# Reading the interface of a minibinder against diaminobutyrate acetyltransferase

The starting design is an 87-residue minibinder that rests a loop and its third helix against diaminobutyrate acetyltransferase from Paenibacillus. Every structure and every gain, loss or tie described here is computed, not measured.

Target sequence: MNNTLRNLIIRKPDPSDAKGVYELIRRCRTLDLNSAYAYLVLCDYFRDTCVIAEDGSNLVGFLSAIRTPLRSDTLFVWQVAVAGTHQKQGIGKRMLSCVLSENRVPPITYLEATISPSNLASIRLFTGLAKEHAAPVEITSGYKAGMFPAEILHEDEPLYRIGPFIQQL

Starting design: MKKFSKEEKEEIRAFAKEHFKEFNVTFSPDGDFTLEEIRQIIKKFGKVFGDDLGNLFVVRNEESGRVALSVLLTSLLTEIEEQEEEE

Backbone model:
């Protein structure tokens, strides 16, 4: 289906969005659900590097990212969530491209994310972005399963580092 | 993503069986690979995601290269399973 959402709005969140973001992530059964407080902090203190996607008045997407404290040229993408009803329509890619394309001081020239090996959707999203930009991809250890509490059966979270991106001013 | 032929699926699975150990849903290299071997394998398997991706992967050392091998092979095997479920 050739389904391009003409009314899709991508914007930065504010604290009033955090409740809707929490509910979106909760419905995305494949993502770790953080505390509601964490989404308030992300939408407030980290709003500059996060985005939400709206289809009309409906919140249908959320991307959380932080500028890494020790590498000011790097954006760490924490979660990318798209409502099940809106998946496979390129919304995740539009959100990621939006956050990457913003002119920033200092510039962002690298993206990082930890992605479990079984999360094919995220792997396709990030490697697809790398392909579009002809950007190098490096995969390293990230967070190994043993770093999680023993009672939590969690996959390894290998780190994808993509860049440098050639940014236009 | 590329739809794999039966022959390609068998080749990927045979390679995993010979050279990798499975833990949960993750496949890790079983044995030693030289840095150059790692780079060539990653280049080959990176092409499965797209022709240009094989040349985009950067491998700096054997330790991180083994992680990259694990990730790429696990992703390929997961994709094969998804394609078979859709058939």
């Amino acid at each position: 289906m050739n389904n391009t959402l003409r009314n899709l709005i991508i914007r930065k969140p504010d604290p009033s969005d955090a409740k809707g973001v929490y509910e979106l992530i909760r419905r995305c059964r494949t993502l770790d659900l953080n505390s509601a407080y964490a989404y308030l902090v992300l939408c407030d203190y980290f709003r500059d590097t996060c985005v939400i996607a709206e289809d009309g008045s409906n919140l249908v997407g959320f991307l959380s990212a932080i500028r890494t404290p020790l590498r000011s040229d790097t954006l760490f993408v924490w979660q990318v969530a798209v409502a099940g009803t809106h998946q496979k329509q390129g919304i995740g890619k539009r959100m990621l491209s939006c956050v990457l394309s913003e002119n920033r001081v200092p510039p962002i020239t690298y993206l990082e994310a930890t992605i479990s090996p079984s999360n094919l959707a995220s792997i396709r999203l990030f490697t697809g972005l790398a392909k579009e930009h002809a950007a190098p991809v490096e995969i390293t250890s990230g967070y190994k399963a043993g770093m999680f509490p023993a009672e939590i059966l969690h996959e390894d979270e290998p780190l994808y580092r993509i860049g440098p991106f050639i940014q236009q001013l | 993503m590329k739809k794999f032929s039966k022959e390609e699926k068998e080749e990927i699975r045979a390679f995993a069986k010979e050279h990798f150990k499975e833990f949960n849903v993750t496949f890790s290299p079983d044995g030693d690979f030289t840095l150059e071997e790692i780079r060539q394998i990653i280049k080959k398997f990176g092409k499965v995601f797209g022709d240009d991706l094989g040349n985009l992967f950067v491998v700096r050392n054997e330790e991180s290269g083994r992680v990259a091998l694990s990730v790429l092979l696990t992703s390929l095997l997961t994709e094969i399973e998804e394609q078979e479920e859709e058939e």

In the binder's loop, Leu56 and Val58 form backbone hydrogen bonds with Val137 on a target strand. Binder Leu53 and Leu56 lean on target Thr127 and Ala134 respectively, Phe57 covers target Val137 and Ile139, and Arg60 makes a salt bridge with target Glu138.

Along the binder's third helix, Val67 meets target Thr140 and Ser141, Val71 meets target Ile139 and Pro158, and Thr74 and Thr78 lie against target Pro117 and Leu120 respectively. Binder Glu79 and Glu82 both pair with target Arg124.

Each step mutates the best design so far, called the template, and is judged against it.

## 1. Val25 to Gly

With Val25 changed to Gly, the binder is predicted to be tighter than the starting template. Neither residue makes a lasting contact with the target from this loop, so the contacts do not explain the gain. Glycine may allow a backbone shape that valine resists. The mutation is carried forward.

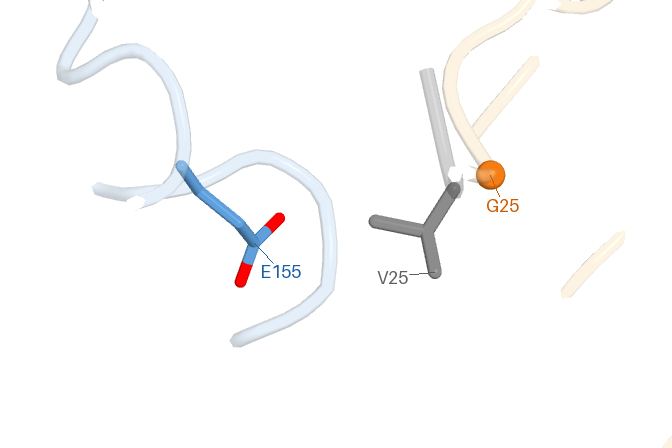
Binder Val25 to Gly near target Glu155, with the old side chain in gray, the new residue in orange and the target in blue. Dashes in these pictures mark polar contacts in a single prediction; the description keeps to bonds found in a majority of the models.

## 2. Leu56 to Phe

After Leu56 becomes Phe, the binder is expected to hold the target far more loosely than the template does. The residue keeps its contact with target Ala134 and its backbone bond to Val137. The ring also reaches target Lys131, which loses its contact with binder Leu53. Possibly the larger shape crowds its neighbor aside. Leu56 stays.

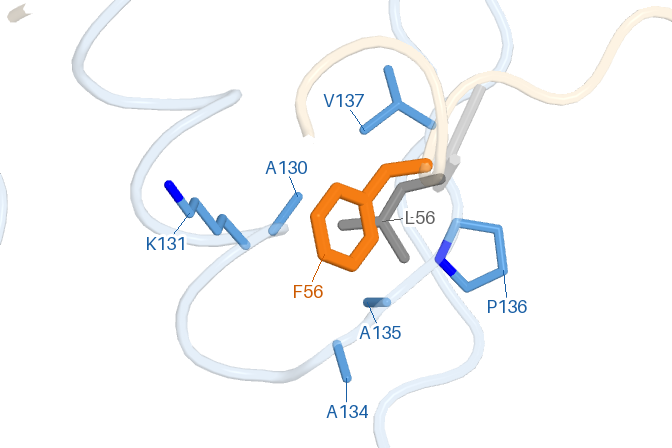
Binder Leu56 to Phe, with target Lys131, Ala134 and Val137.

## 3. Glu79 to Ala

Changing Glu79 to Ala is computed to be favorable. The salt bridge to target Arg124 disappears, and alanine only grazes target Leu120. Further along the helix, binder Val71 gains target Tyr160 and binder Leu72 gains target Ile139, while binder Val67 leaves target Ser141.

An exposed salt bridge often contributes little, since water serves both charges well. Removing a long polar side chain here may let the helix settle better. Ala79 joins the template.

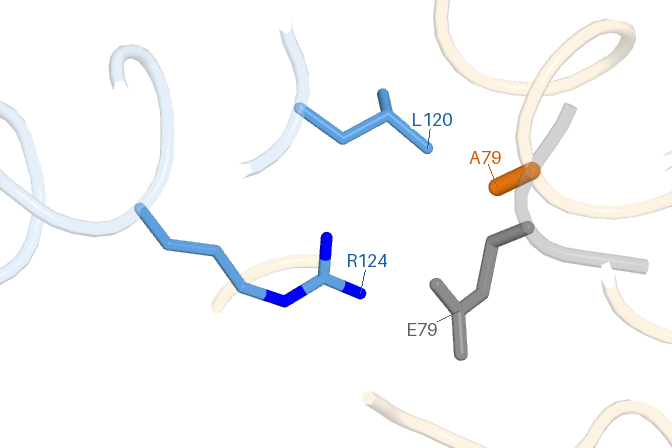
Binder Glu79 to Ala, with target Leu120 and Arg124.

## 4. Ser75 to Tyr

The Ser75 to Tyr variant has a lower predicted affinity. Serine hydrogen-bonds to the backbone of target Pro117. Tyrosine gives that up to lie across target Leu120, Ile123 and Arg124, hydrogen-bonding to the arginine, and binder Leu72 loses target Ile139. The broader contact apparently fails to repay what the bulky ring disturbs, and Ser75 is kept.

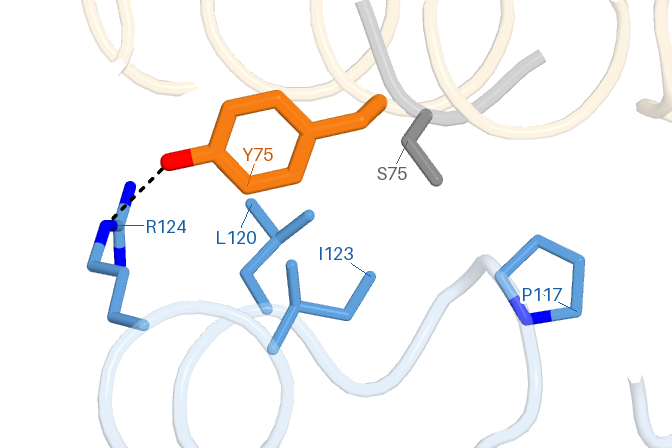
Binder Ser75 to Tyr, with target Pro117, Leu120, Ile123 and Arg124.

## 5. Leu56 to Ile

Mutating Leu56 to Ile gives a binder modelled as far looser than the template. The backbone bond survives, but the side chain leaves target Ala134 for Ala130, Lys131 and Val137. Binder Val71 and Leu72 lose target Tyr160 and Ile139, while binder Val67 regains target Ser141.

Isoleucine matches leucine in size but branches closer to the backbone, which suggests that shape matters here. The mutation is dropped.

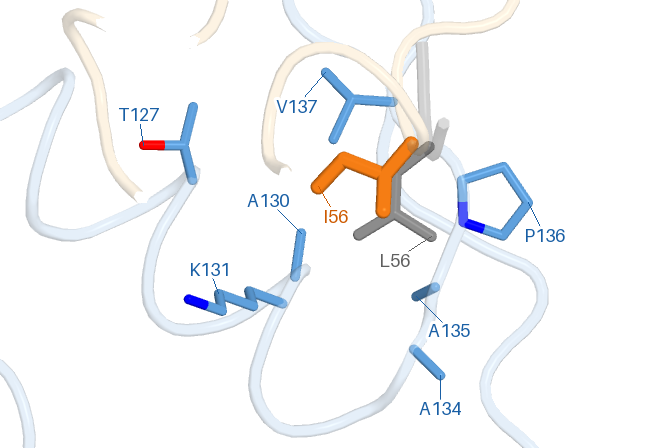
Binder Leu56 to Ile, with target Ala130, Lys131, Ala134 and Val137.

## 6. Arg60 to Lys

After Arg60 becomes Lys, the binder is predicted to hold on about as tightly as the template. Lysine preserves both the packing and the salt bridge with target Glu138, although binder Leu53 loses target Lys131. Either positive side chain seems adequate. With nothing gained, the template retains Arg60.

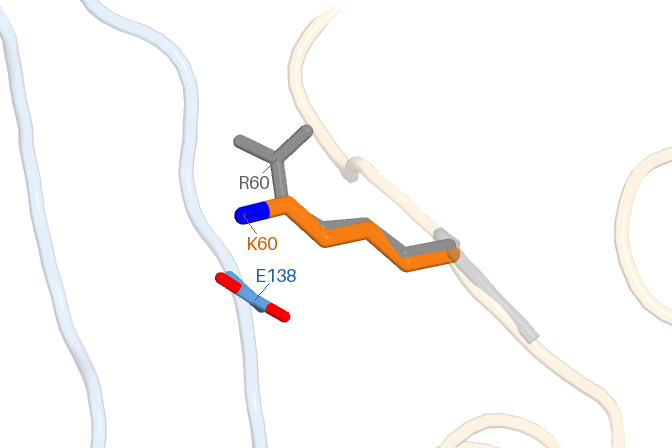
Binder Arg60 to Lys, with target Glu138.

## 7. Lys2 to Arg and Leu56 to Ile

Combining Lys2 to Arg with Leu56 to Ile is computed to be unfavorable. Binder position 2 has no persistent target contact before or after. Ile56 again trades target Ala134 for Ala130, Lys131 and Val137, and the helix contacts change as in step 5.

Binder Asp51 also gains a backbone hydrogen bond to target Lys131. The setback is milder than with Ile56 alone, though that bond need not be the reason. Neither mutation is kept.

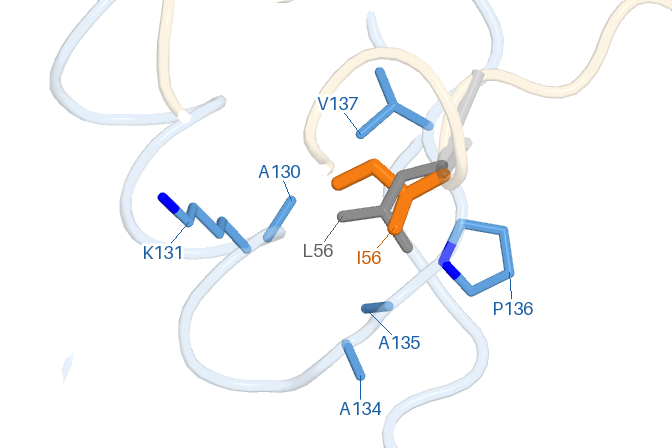
Binder Leu56 to Ile in the paired mutant, with target Ala130, Lys131, Ala134 and Val137.

## 8. Lys2 to Arg

With Lys2 to Arg alone, predicted affinity is maintained. The charge is unchanged, and neither side chain engages the target steadily. Together with step 5, this points to Ile56 as the source of the loss in step 7. The template is unchanged.

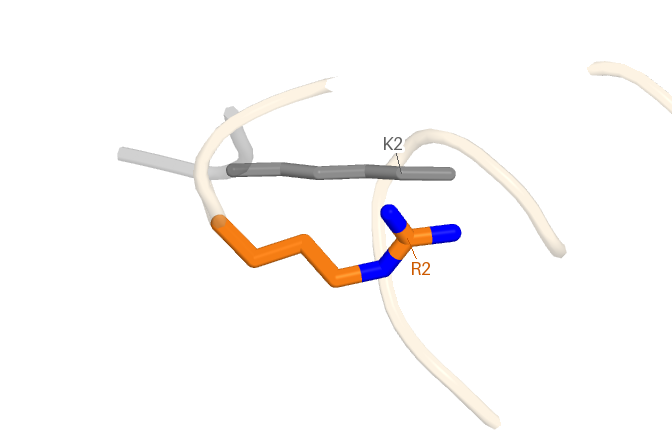
Binder Lys2 to Arg, with no target residue near enough to be drawn.

## 9. Leu56 to Val

Replacing Leu56 with Val is expected to leave the binder far looser. Valine keeps the backbone bond and touches target Val137, but no longer reaches Ala134. The binder's helix again loses target Tyr160 from Val71 and target Ile139 from Leu72.

Larger, equal-sized and smaller hydrophobic residues have now all fared badly, so leucine's particular reach and branching probably matter more than greasiness alone. Leu56 remains.

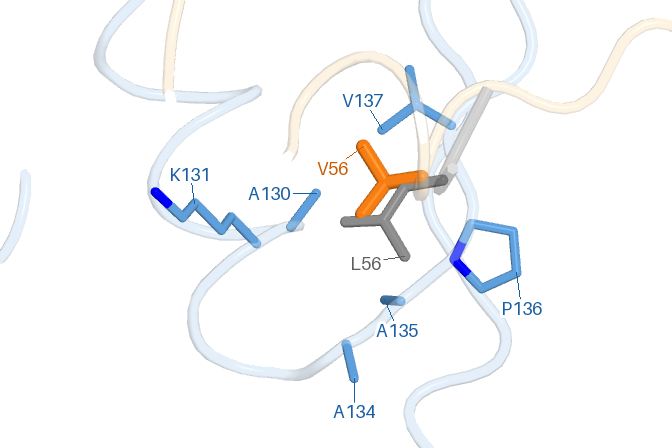
Binder Leu56 to Val, with target Ala134, Ala135, Pro136 and Val137.

## 10. Ala79 to Gly

Ala79 to Gly is unfavorable in the prediction. Both residues merely brush target Leu120, but binder Leu72 loses target Ile139. Glycine's flexibility tends to destabilize helices, a plausible cost here and a contrast with its success in the loop at position 25. Ala79 stays.

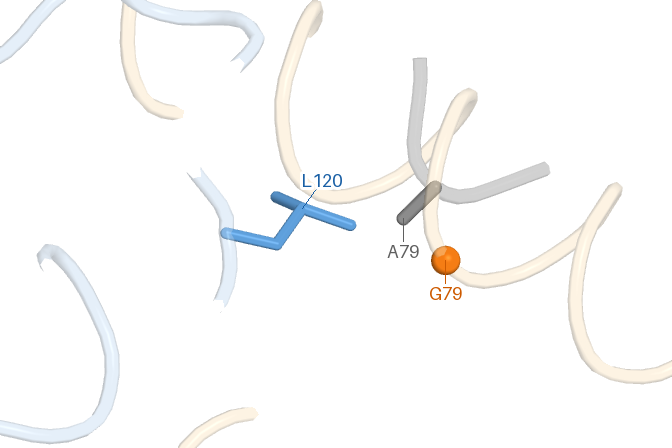
Binder Ala79 to Gly, with target Leu120.

## 11. Val67 to Leu

The computed affinity of the Val67 to Leu variant decreases. Valine rests against target Thr140, while leucine also reaches Ile139, and the binder shifts on the target. New contacts form, including a hydrogen bond from binder Thr26 to the backbone of target Pro117.

However, binder Val71, Leu72 and Thr74 lose target Pro158, Ile139 and Pro117 respectively. The longer side chain may lever the helix out of its seat. Val67 is retained.

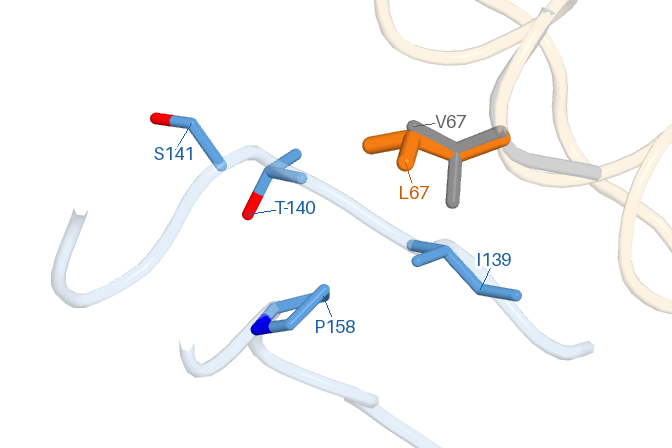
Binder Val67 to Leu, with the old binder laid onto the new pose beside target Ile139, Thr140, Ser141 and Pro158.

## 12. Asp52 to Gln and Thr78 to His

With both Asp52 to Gln and Thr78 to His, the binder is predicted to be tighter than the template. Asp52 touches target Lys131, whereas Gln52 has no settled partner. His78 lies against target Ser118 and Leu120, as threonine does. Nearby, binder Ala79 now sits properly against target Leu120, and binder Glu82 forms a salt bridge with target Arg124 that the template lacks.

Histidine may help seat this end of the helix, but the mutations arrive together and the credit cannot be divided. Both are carried forward.

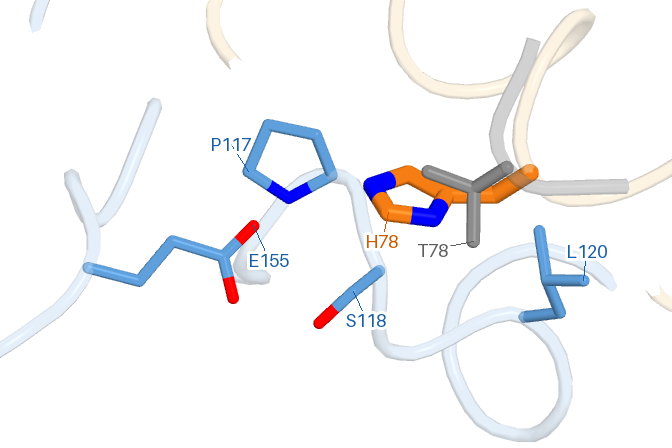
Binder Thr78 to His, with target Pro117, Ser118, Leu120 and Glu155.

## 13. Leu56 to Tyr and Ser75 to Lys

After Leu56 to Tyr and Ser75 to Lys, the binder's expected hold is far looser. In the template, these positions engage target Ala134 and Val137, and target Pro117, respectively. The variant cannot be placed reliably on the target, so it offers no contacts to interpret. Both positions have already responded poorly to larger residues, and either could be responsible. Both mutations are discarded.

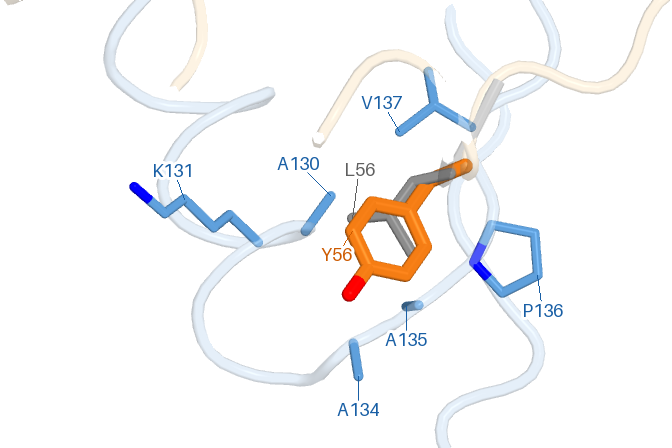
Binder Leu56 to Tyr, with target Lys131, Ala134 and Val137.

## 14. Ala79 to Gln

Ala79 to Gln is modelled as strongly unfavorable. Glutamine contacts target Leu120 just as alanine does, so the contacts leave the drop unexplained. Since glutamate also fares worse than alanine, the trouble may be a long polar side chain beside this leucine, charged or not. The template keeps Ala79.

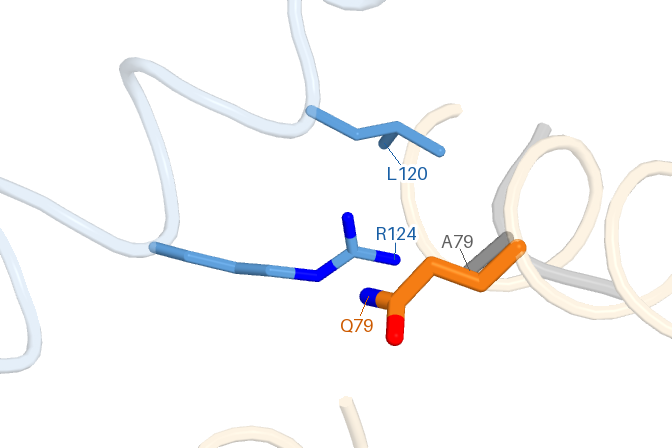
Binder Ala79 to Gln, with target Leu120 and Arg124.

## 15. His78 to Asn

Predicted affinity falls for the His78 to Asn variant. Asparagine keeps target Leu120 but loses Ser118. It hydrogen-bonds to the backbone of target Pro117, while binder Ser75 loses its own bond there. The new bond thus seems only to replace an existing one, at some cost in packing. His78 stays.

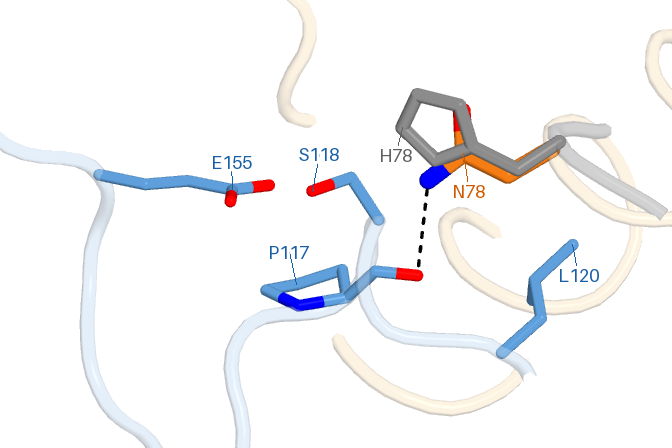
Binder His78 to Asn, with target Pro117, Ser118, Leu120 and Glu155.

## 16. Asp51 to Gln and Leu53 to Phe

Asp51 to Gln together with Leu53 to Phe yields a binder computed to be looser than the template. Position 51 only skims target Lys131 in either form. Phe53 keeps target Thr127 but exchanges Lys131 for Val137, and binder Leu56 picks up that lysine. The bulkier ring or the loss of negative charge near the lysine could be at fault, but this step cannot separate them. Neither mutation is kept.

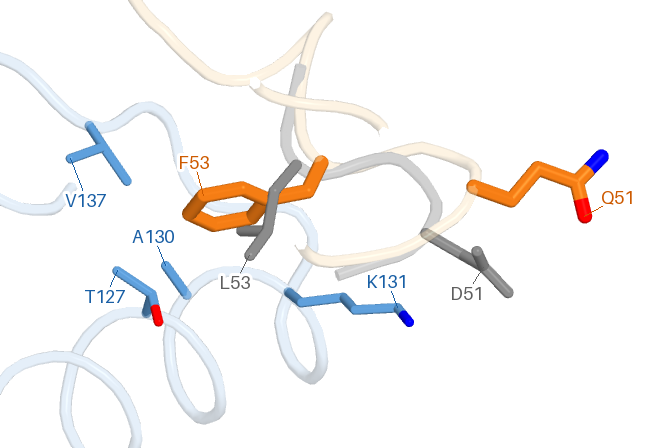
Binder Leu53 to Phe and Asp51 to Gln, with target Thr127, Ala130, Lys131 and Val137.

## The resulting design

The best design is the template from step 12, carrying Val25 to Gly, Asp52 to Gln, Thr78 to His and Glu79 to Ala. It is predicted to bind far better than the start, and its interface is modelled with confidence.

Final design: MKKFSKEEKEEIRAFAKEHFKEFNGTFSPDGDFTLEEIRQIIKKFGKVFGDQLGNLFVVRNEESGRVALSVLLTSLLHAIEEQEEEE

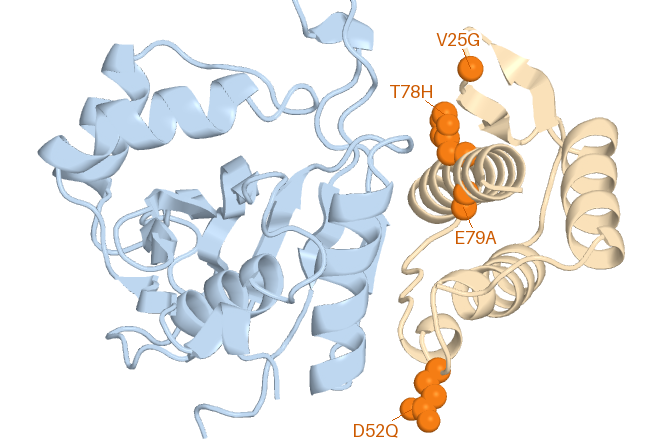
The whole final complex, with the target in pale blue, the binder in pale orange and the side chains that differ from the start as orange spheres.

## What this target wants from a binder

The predictions favor a binder loop that pairs its backbone with target Val137 through positions 56 and 58. Leucine is preferred at 56, against target Ala134, over Phe, Ile or Val. At 60, either Arg or Lys serves target Glu138. Binder Leu53, Phe57 and Val71 supply hydrophobic contact, and Glu82 pairs with target Arg124, though none of these is varied alone.

On the binder's third helix, the predictions favor compact valine at 67, a small hydrogen-bonding serine at 75 facing target Pro117, histidine over asparagine at 78, and alanine at 79 beside target Leu120. Away from the contacts, they favor glycine at 25.

They disfavor added bulk at 67 and 75, and either glycine or a long polar residue at 79. Above all, they warn against side chains that reach more of the target while disturbing contacts already in place.